# Reading an interface: a minibinder on a GNAT acetyltransferase domain

The target is an acetyltransferase (GNAT) domain protein from an uncultured bacterium. Enzymes of this family move an acetyl group from acetyl-CoA onto a substrate.

Target sequence: MASETEGFAFLRRVMNEWEAGANRFAREGEALLGCFLDGRLVAICGLMHDPYQSDATVGRLRNLYVLPEYRGRAIGAALTRRVIELAATSFRVLRLRASTAQAAALYERLGFTATSEIAHCTHVLSLLP

The binder is a minibinder of 63 residues.

Starting design: MRILKYNFKGDEGVLIGDDGKVYKVKVDPDFDFEDSDNWTEEKMEEFMEFLQKIADKVEKLEK

Predicted complex (target, then binder):
């Protein structure tokens, strides 16, 4: 019987949980996008099915992050716009949870509406009117 | 500026370029995405380094 107490066991557990759960950006319509400048990854933003409910037409934007030295250059907005474009082909609505006032402002400028009525969610965007 | 798509399935990472070319590499993830909304900035930077390593491996495989 193989030992499962080393780092190899951790990796196998993570991979098994990926196959059993969501949050891997691997389902049809999902994506993790990276923005590169001169070969350097400077920002990411993810798109997945919303894991908190069962309607497959509801997507979630997650993990928007821009390296500190590259902030203030509209990279986050550009990457988020690309995610929204991709989402429109697979989802009716996007949900997200903004963790800072700055992120909330960015999402609202891009058309998201703030809400307090949905668990695990601070903002929504309708993709198909 | 270039925007590329990562895709992870099992132990493989996939990076898709603007030209539609697909690059596959072996992935060794130390990351649990289920709780990624609660990651510290330090953890997020570790993830960015991981993603950079994937991109570097793809670049080495191009001729």
């Amino acid at each position: 019987m193989a030992s499962e107490t080393e780092g190899f066991a951790f990796l196998r557990r993570v991979m098994n949980e990926w196959e059993a759960g969501a949050n891997r950006f691997a389902r049809e319509g999902e994506a993790l996008l990276g923005c590169f400048l001169d070969g350097r990854l400077v920002a990411i933003c993810g798109l997945m099915h919303d894991p908190y409910q069962s309607d497959a037409t509801v997507g979630r934007l997650r993990n928007l992050y821009v390296l500190p030295e590259y902030r203030g250059r509209a990279i986050g907005a550009a990457l988020t716009r690309r995610v929204i474009e991709l989402a429109a082909t697979s989802f009716r609505v996007l949900r997200l949870r903004a963790s800072t006032a700055q992120a909330a402002a960015l999402y609202e400028r891009l058309g998201f509406t703030a809400t307090s009525e949905i668990a695990h969610c601070t903002h929504v965007l309708s993709l198909l009117p | 500026m270039r925007i590329l798509k990562y895709n992870f399935k099992g132990d493989e990472g996939v990076l898709i370029g603007d030209d539609g070319k697909v690059y596959k590499v072996k992935v060794d993830p130390d990351f649990d995405f289920e709780d990624s909304d609660n990651w510290t900035e330090e953890k997020m930077e570790e993830f960015m380094e991981f993603l950079q390593k994937i991109a570097d491996k793809v670049e080495k495989l191009e001729k």

Every structure and every binding outcome in these notes is computed, not measured.

The starting design sits on the target through two main elements. Its first strand runs beside a target strand, with the backbones of binder residues Arg2, Tyr6 and Leu4 hydrogen-bonded to those of target Phe36, Leu32 and Gly34. Between them, binder Ile3 points toward target Leu33, Cys35, Leu79 and Arg82. The binder's first helix supplies Phe47, Met48 and Leu51, which cover a mostly nonpolar patch around target Leu41, Ile44 and Tyr65. In the loop before that helix, binder Asp37 forms salt bridges with target Arg62 and Arg97.

Each round below changes the best design so far, called the baseline. Before reading past the first sentence of a round, try to predict its result.

## 1. Ile3Arg and Glu41Gln

This round changes Ile3 in the first strand to Arg and Glu41 in the helix to Gln. Predicted affinity falls, so the baseline stays. Ile3 rests against target Leu33, Cys35, Leu79 and Arg82, while Glu41 bonds to target Tyr65 and pairs with Arg71. The model gives no reliable placement for the variant, so its new contacts cannot be read. One likely problem is a positive charge entering a largely nonpolar site that already holds an arginine.

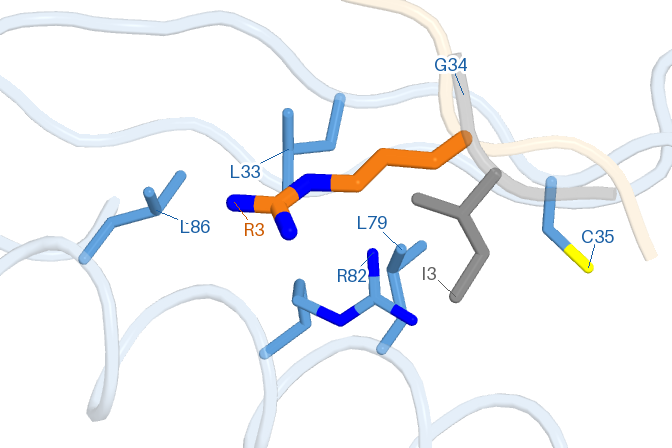
Close-up of Ile3Arg, with the variant laid onto the earlier design's pose, near target Leu33, Cys35, Leu79 and Arg82; the old side chain is gray, the new one orange and the target's residues blue. Here and below, any dashes link polar atoms that lie close in one sampled model; the text counts only contacts that most of the models share.

## 2. Tyr6Leu and Phe33Ala

Here Tyr6 in the strand becomes Leu, and Phe33 in the loop before the helix becomes Ala. The pair is predicted to weaken binding, and the baseline is kept. Tyr6 packs against target Leu32 and Phe36, and its backbone pairs with Leu32; Phe33 only grazes target Asn23 and Phe25. The variant's pose is too uncertain to interpret. Both changes remove an aromatic ring, which may cost nonpolar contact, but the round cannot separate them.

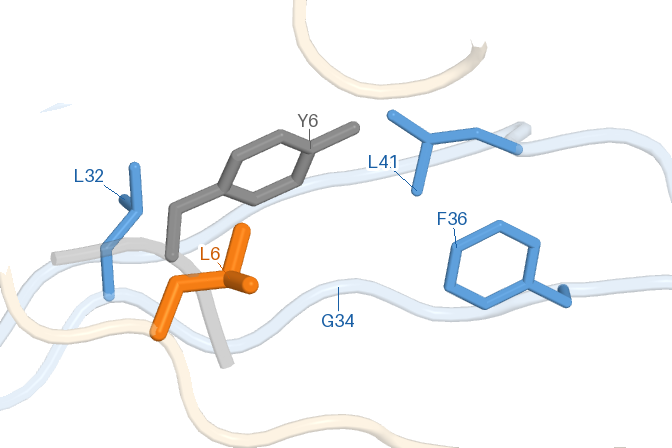
Close-up of Tyr6Leu, with target Leu32, Gly34, Phe36 and Leu41 drawn.

## 3. Arg2Lys and Asp19Lys

The changes are Arg2 to Lys in the strand and Asp19 to Lys in a loop away from the target. Computed binding goes up, and this design becomes the new baseline. Lys2 keeps the backbone pairing with target Phe36, and residue 19 touches nothing on the target before or after. The gains lie elsewhere: binder Asn7's side chain now bonds to the backbones of target Phe25 and Glu30, and Phe8 pairs with Arg24 through the backbone. These added bonds may help, though nothing shows which change brings them.

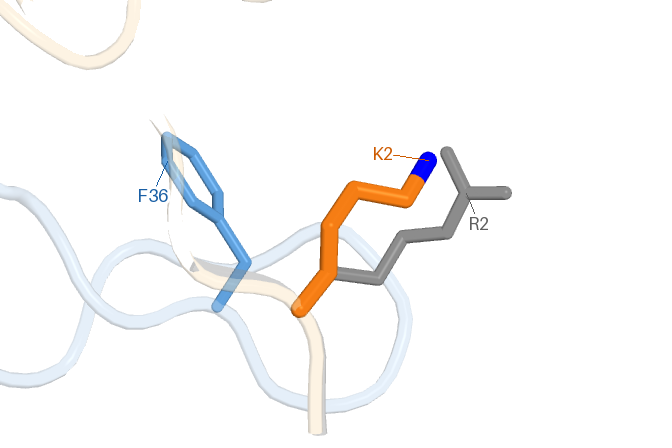
Close-up of Arg2Lys, with target Phe36 drawn.

## 4. Tyr6Phe and Glu41Phe

Tyr6 becomes Phe, and Glu41 becomes Phe as well. By the model, this version is less likely to bind, and the baseline holds. Phe6 keeps its backbone bond and its packing on target Leu32, and even adds contact with Phe36. Phe41 still packs on target Tyr65 but gives up the salt bridge with Arg71. Losing an acid beside that arginine is a plausible cost, although the Tyr6 change is not ruled out.

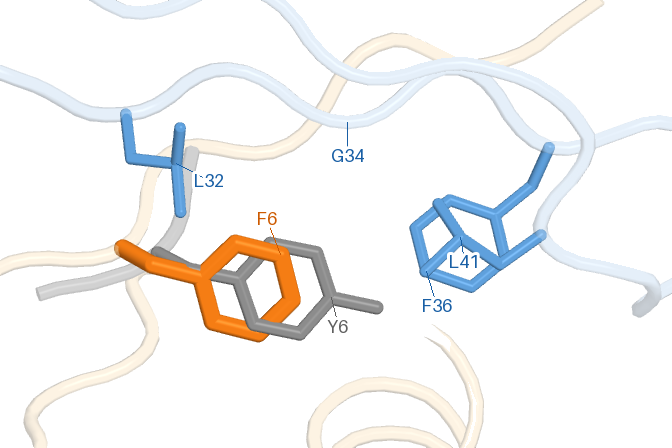
Close-up of Tyr6Phe, with target Leu32, Gly34, Phe36 and Leu41 drawn.

## 5. Lys2Ala, Asp37Leu and Glu41Lys

Three changes arrive together: Lys2 to Ala, Asp37 to Leu and Glu41 to Lys. They are expected to hurt binding badly, and the baseline is unchanged. In it, Asp37 pairs with target Arg62 and Glu41 with Arg71, while Lys2 contributes a backbone bond to Phe36. No trustworthy pose comes back for the variant. The charges offer a reasonable explanation: two acids facing arginines disappear, and one is replaced by a like charge.

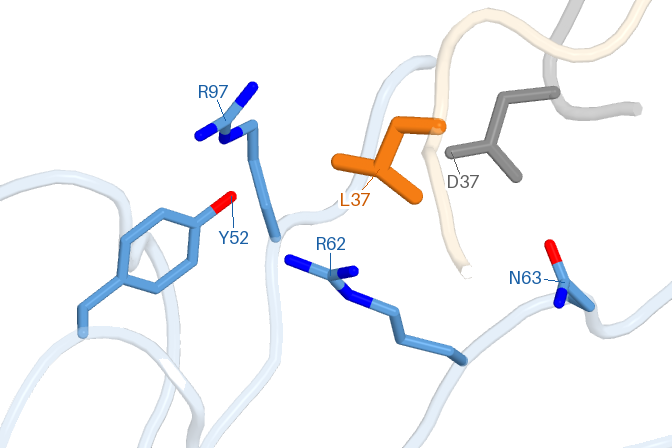
Close-up of Asp37Leu, with target Tyr52, Arg62, Asn63 and Arg97 drawn.

## 6. Phe33Tyr, Met48Gln and Leu51Ile

Phe33 becomes Tyr in the loop, while Met48 becomes Gln and Leu51 becomes Ile in the helix. Predicted affinity drops sharply; the baseline remains. Met48 lies against target Leu41, Val42, Ala43, Ile44, Tyr65 and Leu67, with Leu51 nearby on Leu32, Leu41 and Ile44. Again the variant cannot be placed with confidence. Gln's polar amide is probably a poor match for this mostly nonpolar patch, but the three effects are not separated.

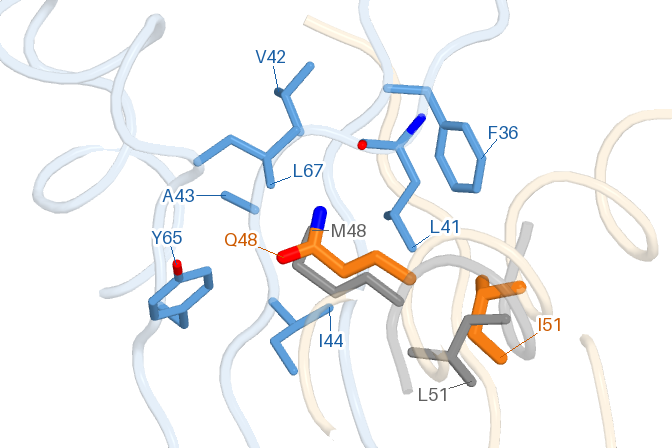
Close-up of Met48Gln and Leu51Ile, with the variant laid onto the earlier design's pose, near target Leu41, Ile44, Tyr65 and Leu67.

## 7. Glu45Pro and Leu51Gln

Both changes fall in the helix: Glu45 to Pro and Leu51 to Gln. The model expects much weaker binding, so the baseline carries on. Glu45 bonds to target Tyr65 and packs on it and on Leu67, while Leu51 packs on Leu32, Leu41 and Ile44. The variant's placement is unclear. Proline commonly disrupts helices, and Gln is polar where Leu was greasy; either could contribute.

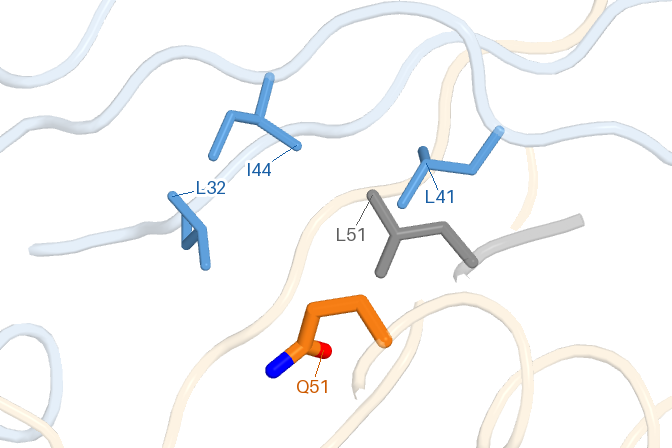
Close-up of Leu51Gln, with target Leu32, Leu41 and Ile44 drawn.

## 8. Gly13Val, Thr40Ser and Phe47Leu

Gly13 in the second strand becomes Val, Thr40 just before the helix becomes Ser, and Phe47 in the helix becomes Leu. This combination is predicted to strengthen binding by a large margin and is the new baseline. Leu47 keeps target Ile44 but leaves Leu32; residues 13 and 40 never meet the target. Elsewhere, binder Met1 reaches target Ala78, Phe8 reaches Leu32 and Lys9 reaches Ala26, while Phe31 and Phe33 let go of Arg24 and Leu51 lets go of Leu32. Such a mixed exchange does not explain so large a gain, nor does it single out one change.

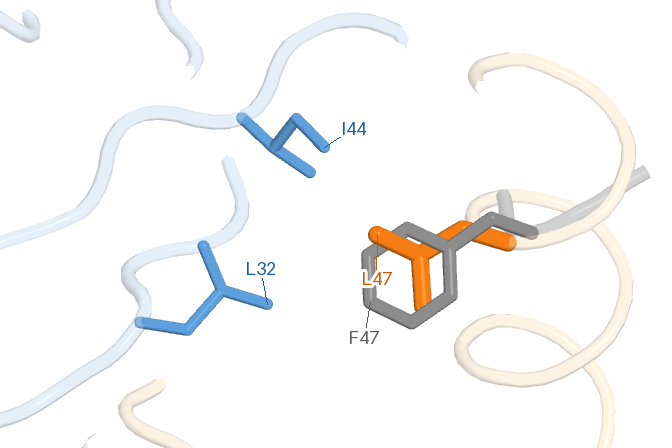
Close-up of Phe47Leu, with target Leu32 and Ile44 drawn.

## 9. Lys2Arg, Asn7Gln and Val13Gly

Lys2 goes back to Arg, Val13 goes back to Gly, and Asn7 in the strand becomes Gln. Computed binding goes down, leaving the baseline in place. Arg2 retains its backbone bond to target Phe36. Gln7 still bonds to the backbone of target Glu30 but only packs on Phe25, where Asn7 also bonded, and the whole pose shifts. The longer side chain may suit this spot less well, though the two reversals could matter just as much.

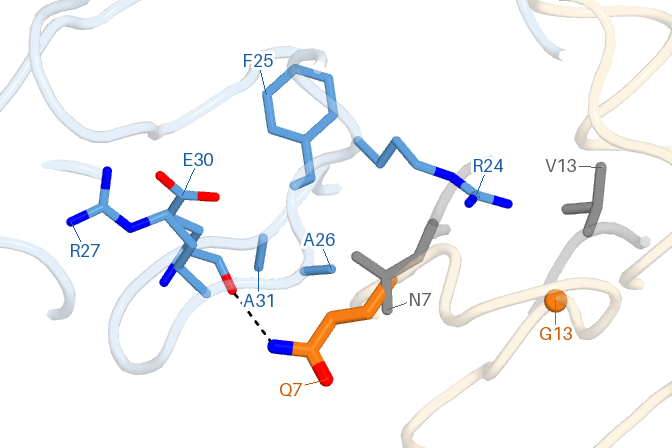
Close-up of Asn7Gln and Val13Gly, with target residues including Phe25, Ala26 and Glu30 drawn.

## 10. Phe33Gln, Glu41Asp and Met48Phe

The loop's Phe33 becomes Gln; in the helix, Glu41 becomes Asp and Met48 becomes Phe. Binding is predicted to be far weaker, and the baseline stands. Phe48 touches the same target residues as Met48 did, so that list explains nothing. Gln33 keeps target Phe25 but loses Asn23, and Asp41 keeps its bond to Tyr65 but not the salt bridge with Arg71. The pose also shifts, costing the bonds from Ser36's backbone to target Asn63 and from Glu45 to Tyr65. Putting a polar group in place of the ring at 33 may be part of the trouble.

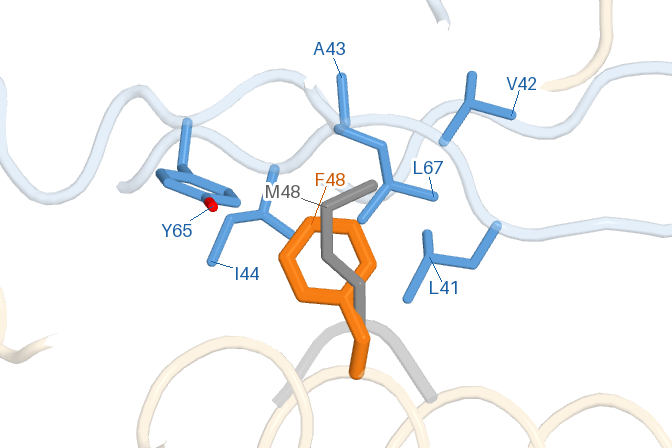
Close-up of Met48Phe, with target Leu41, Val42, Ala43, Ile44, Tyr65 and Leu67 drawn.

## 11. Pro29Thr, Glu41Asp and Met48Ile

Pro29 in a loop becomes Thr, Glu41 becomes Asp, and Met48 becomes Ile. The model rates this version more likely to bind, and it takes over as the baseline. Ile48 holds target Leu41, Ile44, Tyr65 and Leu67 while leaving Val42 and Ala43. Asp41 still packs on Tyr65 but loses both its hydrogen bond there and its salt bridge with Arg71. In return, binder Asp30 forms a salt bridge with target Arg24, and Glu34 packs on Asn23. The new charge pair may help, but no single change earns the credit.

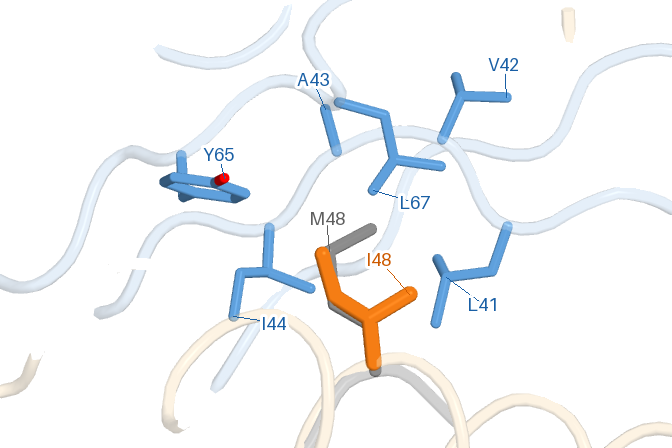
Close-up of Met48Ile, with target Leu41, Val42, Ala43, Ile44, Tyr65 and Leu67 drawn.

## 12. Lys9Tyr and Leu51Glu

Lys9 at the end of the strand becomes Tyr, and Leu51 in the helix becomes Glu. Predicted affinity falls steeply, and the baseline is retained. Lys9 packs on target Ala26 and Leu51 on Leu41; the variant has no dependable pose to compare. A negative charge at 51, facing a nonpolar part of the target, is the more obvious suspect.

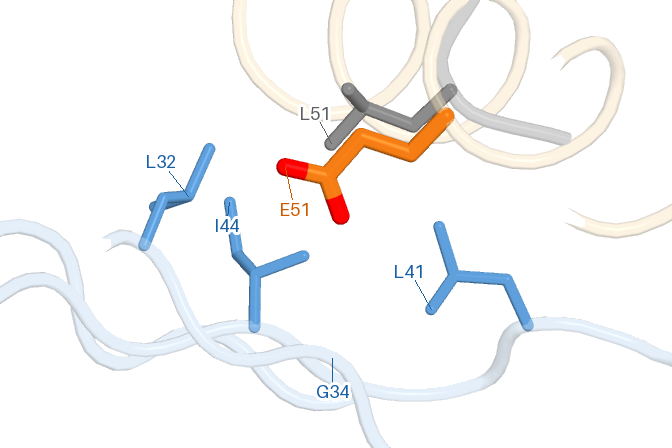
Close-up of Leu51Glu, with target Leu32, Gly34, Leu41 and Ile44 drawn.

## 13. Lys5Gln, Val25Leu and Asp28Lys

Lys5 in the first strand becomes Gln, Val25 in the third strand becomes Leu, and Asp28 in a loop becomes Lys. The set is expected to hurt binding, so the baseline does not move. Gln5 packs on target Ala31 and Leu33 just as Lys5 did, and the other two positions make no contact in either design. What disappears is the salt bridge between binder Asp30 and target Arg24, though Gly10's backbone now bonds to that arginine. The lost charge pair is a possible reason.

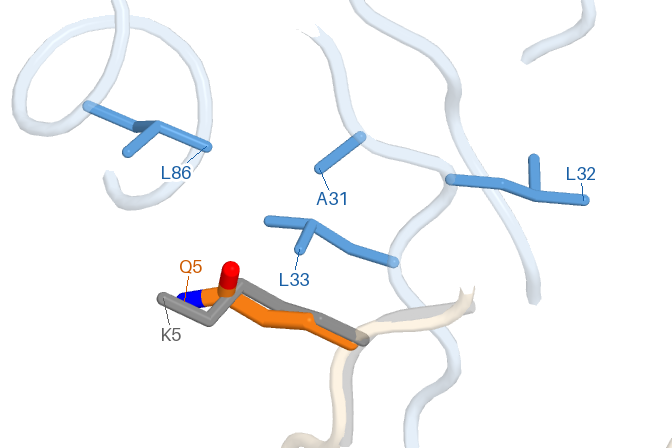
Close-up of Lys5Gln, with target Ala31, Leu32, Leu33 and Leu86 drawn.

## 14. Lys9Phe and Val27Phe

Two residues become Phe: Lys9 in the strand and Val27 in a loop. This is predicted to weaken binding, and the baseline survives. Phe9 packs on target Ala26, as Lys9 did, and residue 27 stays clear of the target throughout. The contacts do not explain the loss.

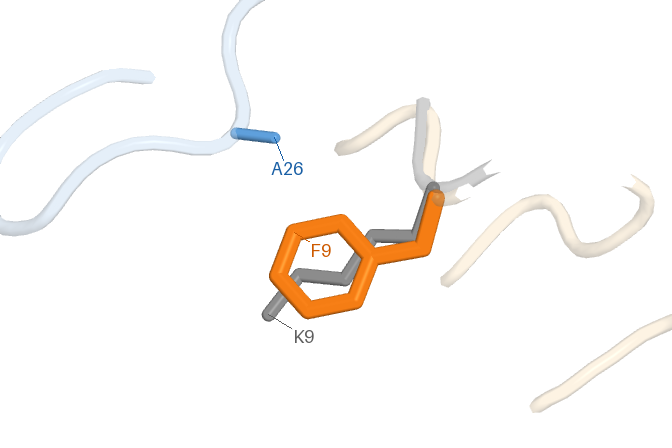
Close-up of Lys9Phe, with target Ala26 drawn.

## 15. Lys5Gln, Phe8Leu and Lys9Phe

Three strand positions change: Lys5 to Gln, Phe8 to Leu and Lys9 to Phe. Computed binding is essentially level, so the baseline is not replaced. Gln5 and Phe9 keep the earlier contacts. Leu8 pairs through its backbone with target Phe25 instead of Arg24 and no longer packs on Arg24 or Leu32. Binder Leu51 gains Leu32 and Asp37 packs on Arg62, while Met1 loses Ala78. These gains and losses may roughly cancel.

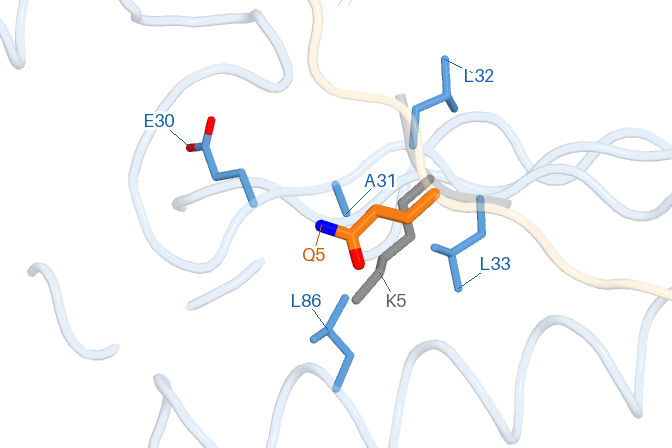
Close-up of Lys5Gln, with target Glu30, Ala31, Leu32, Leu33 and Leu86 drawn.

## 16. Met1Leu and Phe33Leu

Met1 at the start of the chain and Phe33 in the loop both become Leu. The model predicts far weaker binding; the baseline stays put. Leu1 holds target Cys35 and Leu37 but loses Ala78. Leu33 keeps only Phe25, giving up its packing on Asn23 and its backbone bonds to Asn23 and Arg62. Neighboring Glu34 also loses Asn23 and its backbone bond to Arg62. Without the aromatic ring this loop may be held less firmly, though Met1Leu could share the blame.

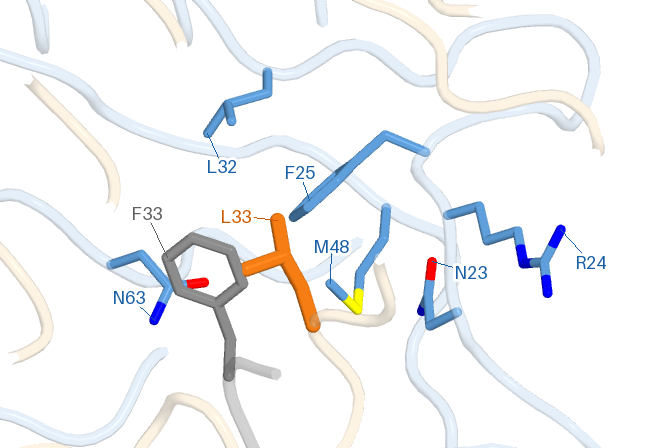
Close-up of Phe33Leu, with target residues including Asn23, Phe25 and Asn63 drawn.

## 17. Lys5Leu and Phe31Met

Lys5 in the strand becomes Leu, and Phe31 in the loop becomes Met. Binding is computed to be much weaker, and the baseline persists. Leu5 keeps target Ala31 and Leu33 and adds Phe25, while residue 31 loses a slight touch on Arg24. Yet the pose shifts: Lys2 loses its backbone bond to target Phe36, and Met1 trades Cys35 and Ala78 for Phe36. That disturbed strand edge is a plausible cost, and extra nonpolar contact at 5 does not make up for it.

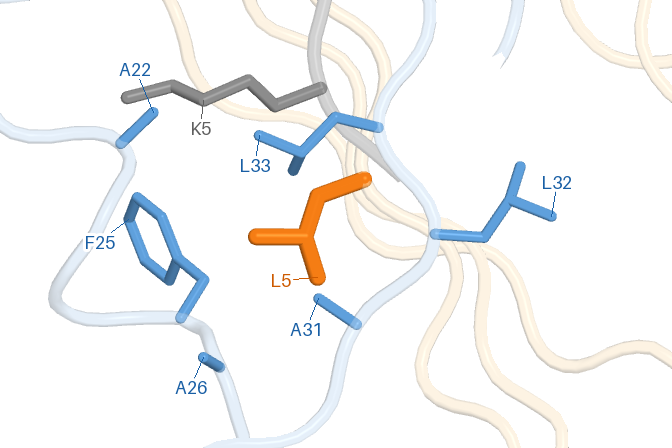
Close-up of Lys5Leu, with the old binder laid onto the new pose, near target Phe25, Ala31 and Leu33.

## 18. Phe8Pro, Trp39Phe and Ile48Met

Phe8 in the strand becomes Pro, Trp39 in the loop becomes Phe, and Ile48 returns to Met. Predicted affinity falls by a wide margin, and the baseline is untouched. Met48 regains target Val42 and Ala43, and Phe39 just grazes Asn63. Pro8, however, loses the backbone pairing with target Arg24 and the packing on Arg24 and Leu32. The pose shifts too, moving Lys2's backbone bond from Phe36 to Gly34. Proline lacks the backbone N–H that strand pairing commonly uses, which may explain much of the loss.

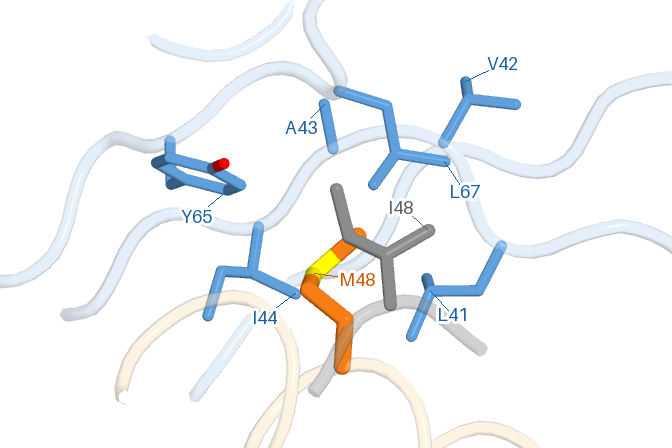
Close-up of Ile48Met, with target Leu41, Val42, Ala43, Ile44, Tyr65 and Leu67 drawn.

## The best design

The best design is the one from round 11. It is predicted to bind far better than the starting design, with a confidently modelled interface.

Best design sequence: MKILKYNFKGDEVVLIGDKGKVYKVKVDTDFDFEDSDNWSDEKMEELIEFLQKIADKVEKLEK

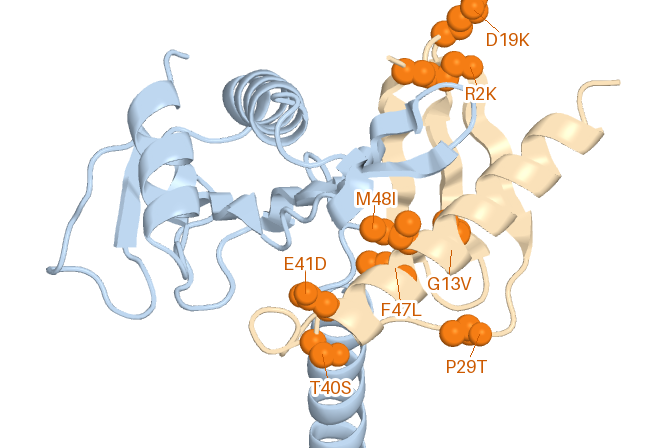
The whole final complex, with the target pale blue, the binder pale orange and the side chains that differ from the start shown as orange spheres.

## What this target wants from a binder

The predictions favor a strand that pairs with target residues 32 to 36 and extends to Arg24. Binder positions 2, 4, 6 and 8 carry that pairing, so proline is best avoided there; it was tried only at 8, in company. Position 3 calls for a nonpolar side chain such as Ile, not a positive charge. Asn suits position 7, where its side chain reaches the target's backbone. Positions 5 and 9 look more forgiving: Gln and Phe there, together with Leu at 8, leave predicted binding about level, although each also appears in a losing round.

On the helix, positions 47, 48 and 51 face nonpolar target residues. Leu at 47, Ile at 48 and Leu at 51 belong to the best design, while the rounds placing Gln at 48, or Gln or Glu at 51, all fare far worse. Phe at 48 also loses, in a mixed round, so size or shape may matter as well as greasiness. Position 45 favors Glu, which bonds to target Tyr65, over a helix-disrupting Pro.

In the loop, Phe33 deserves protection: Ala, Tyr, Gln and Leu all appear in losing rounds, though never alone. Acids suit the surfaces near target arginines, with Asp37 facing Arg62 and Arg97, and Asp30 facing Arg24. At 41, Gln, Phe and Lys all lose in combination, whereas Asp appears in both a losing round and the best design. An acid there is the safer choice, even though its salt bridge with Arg71 seems dispensable.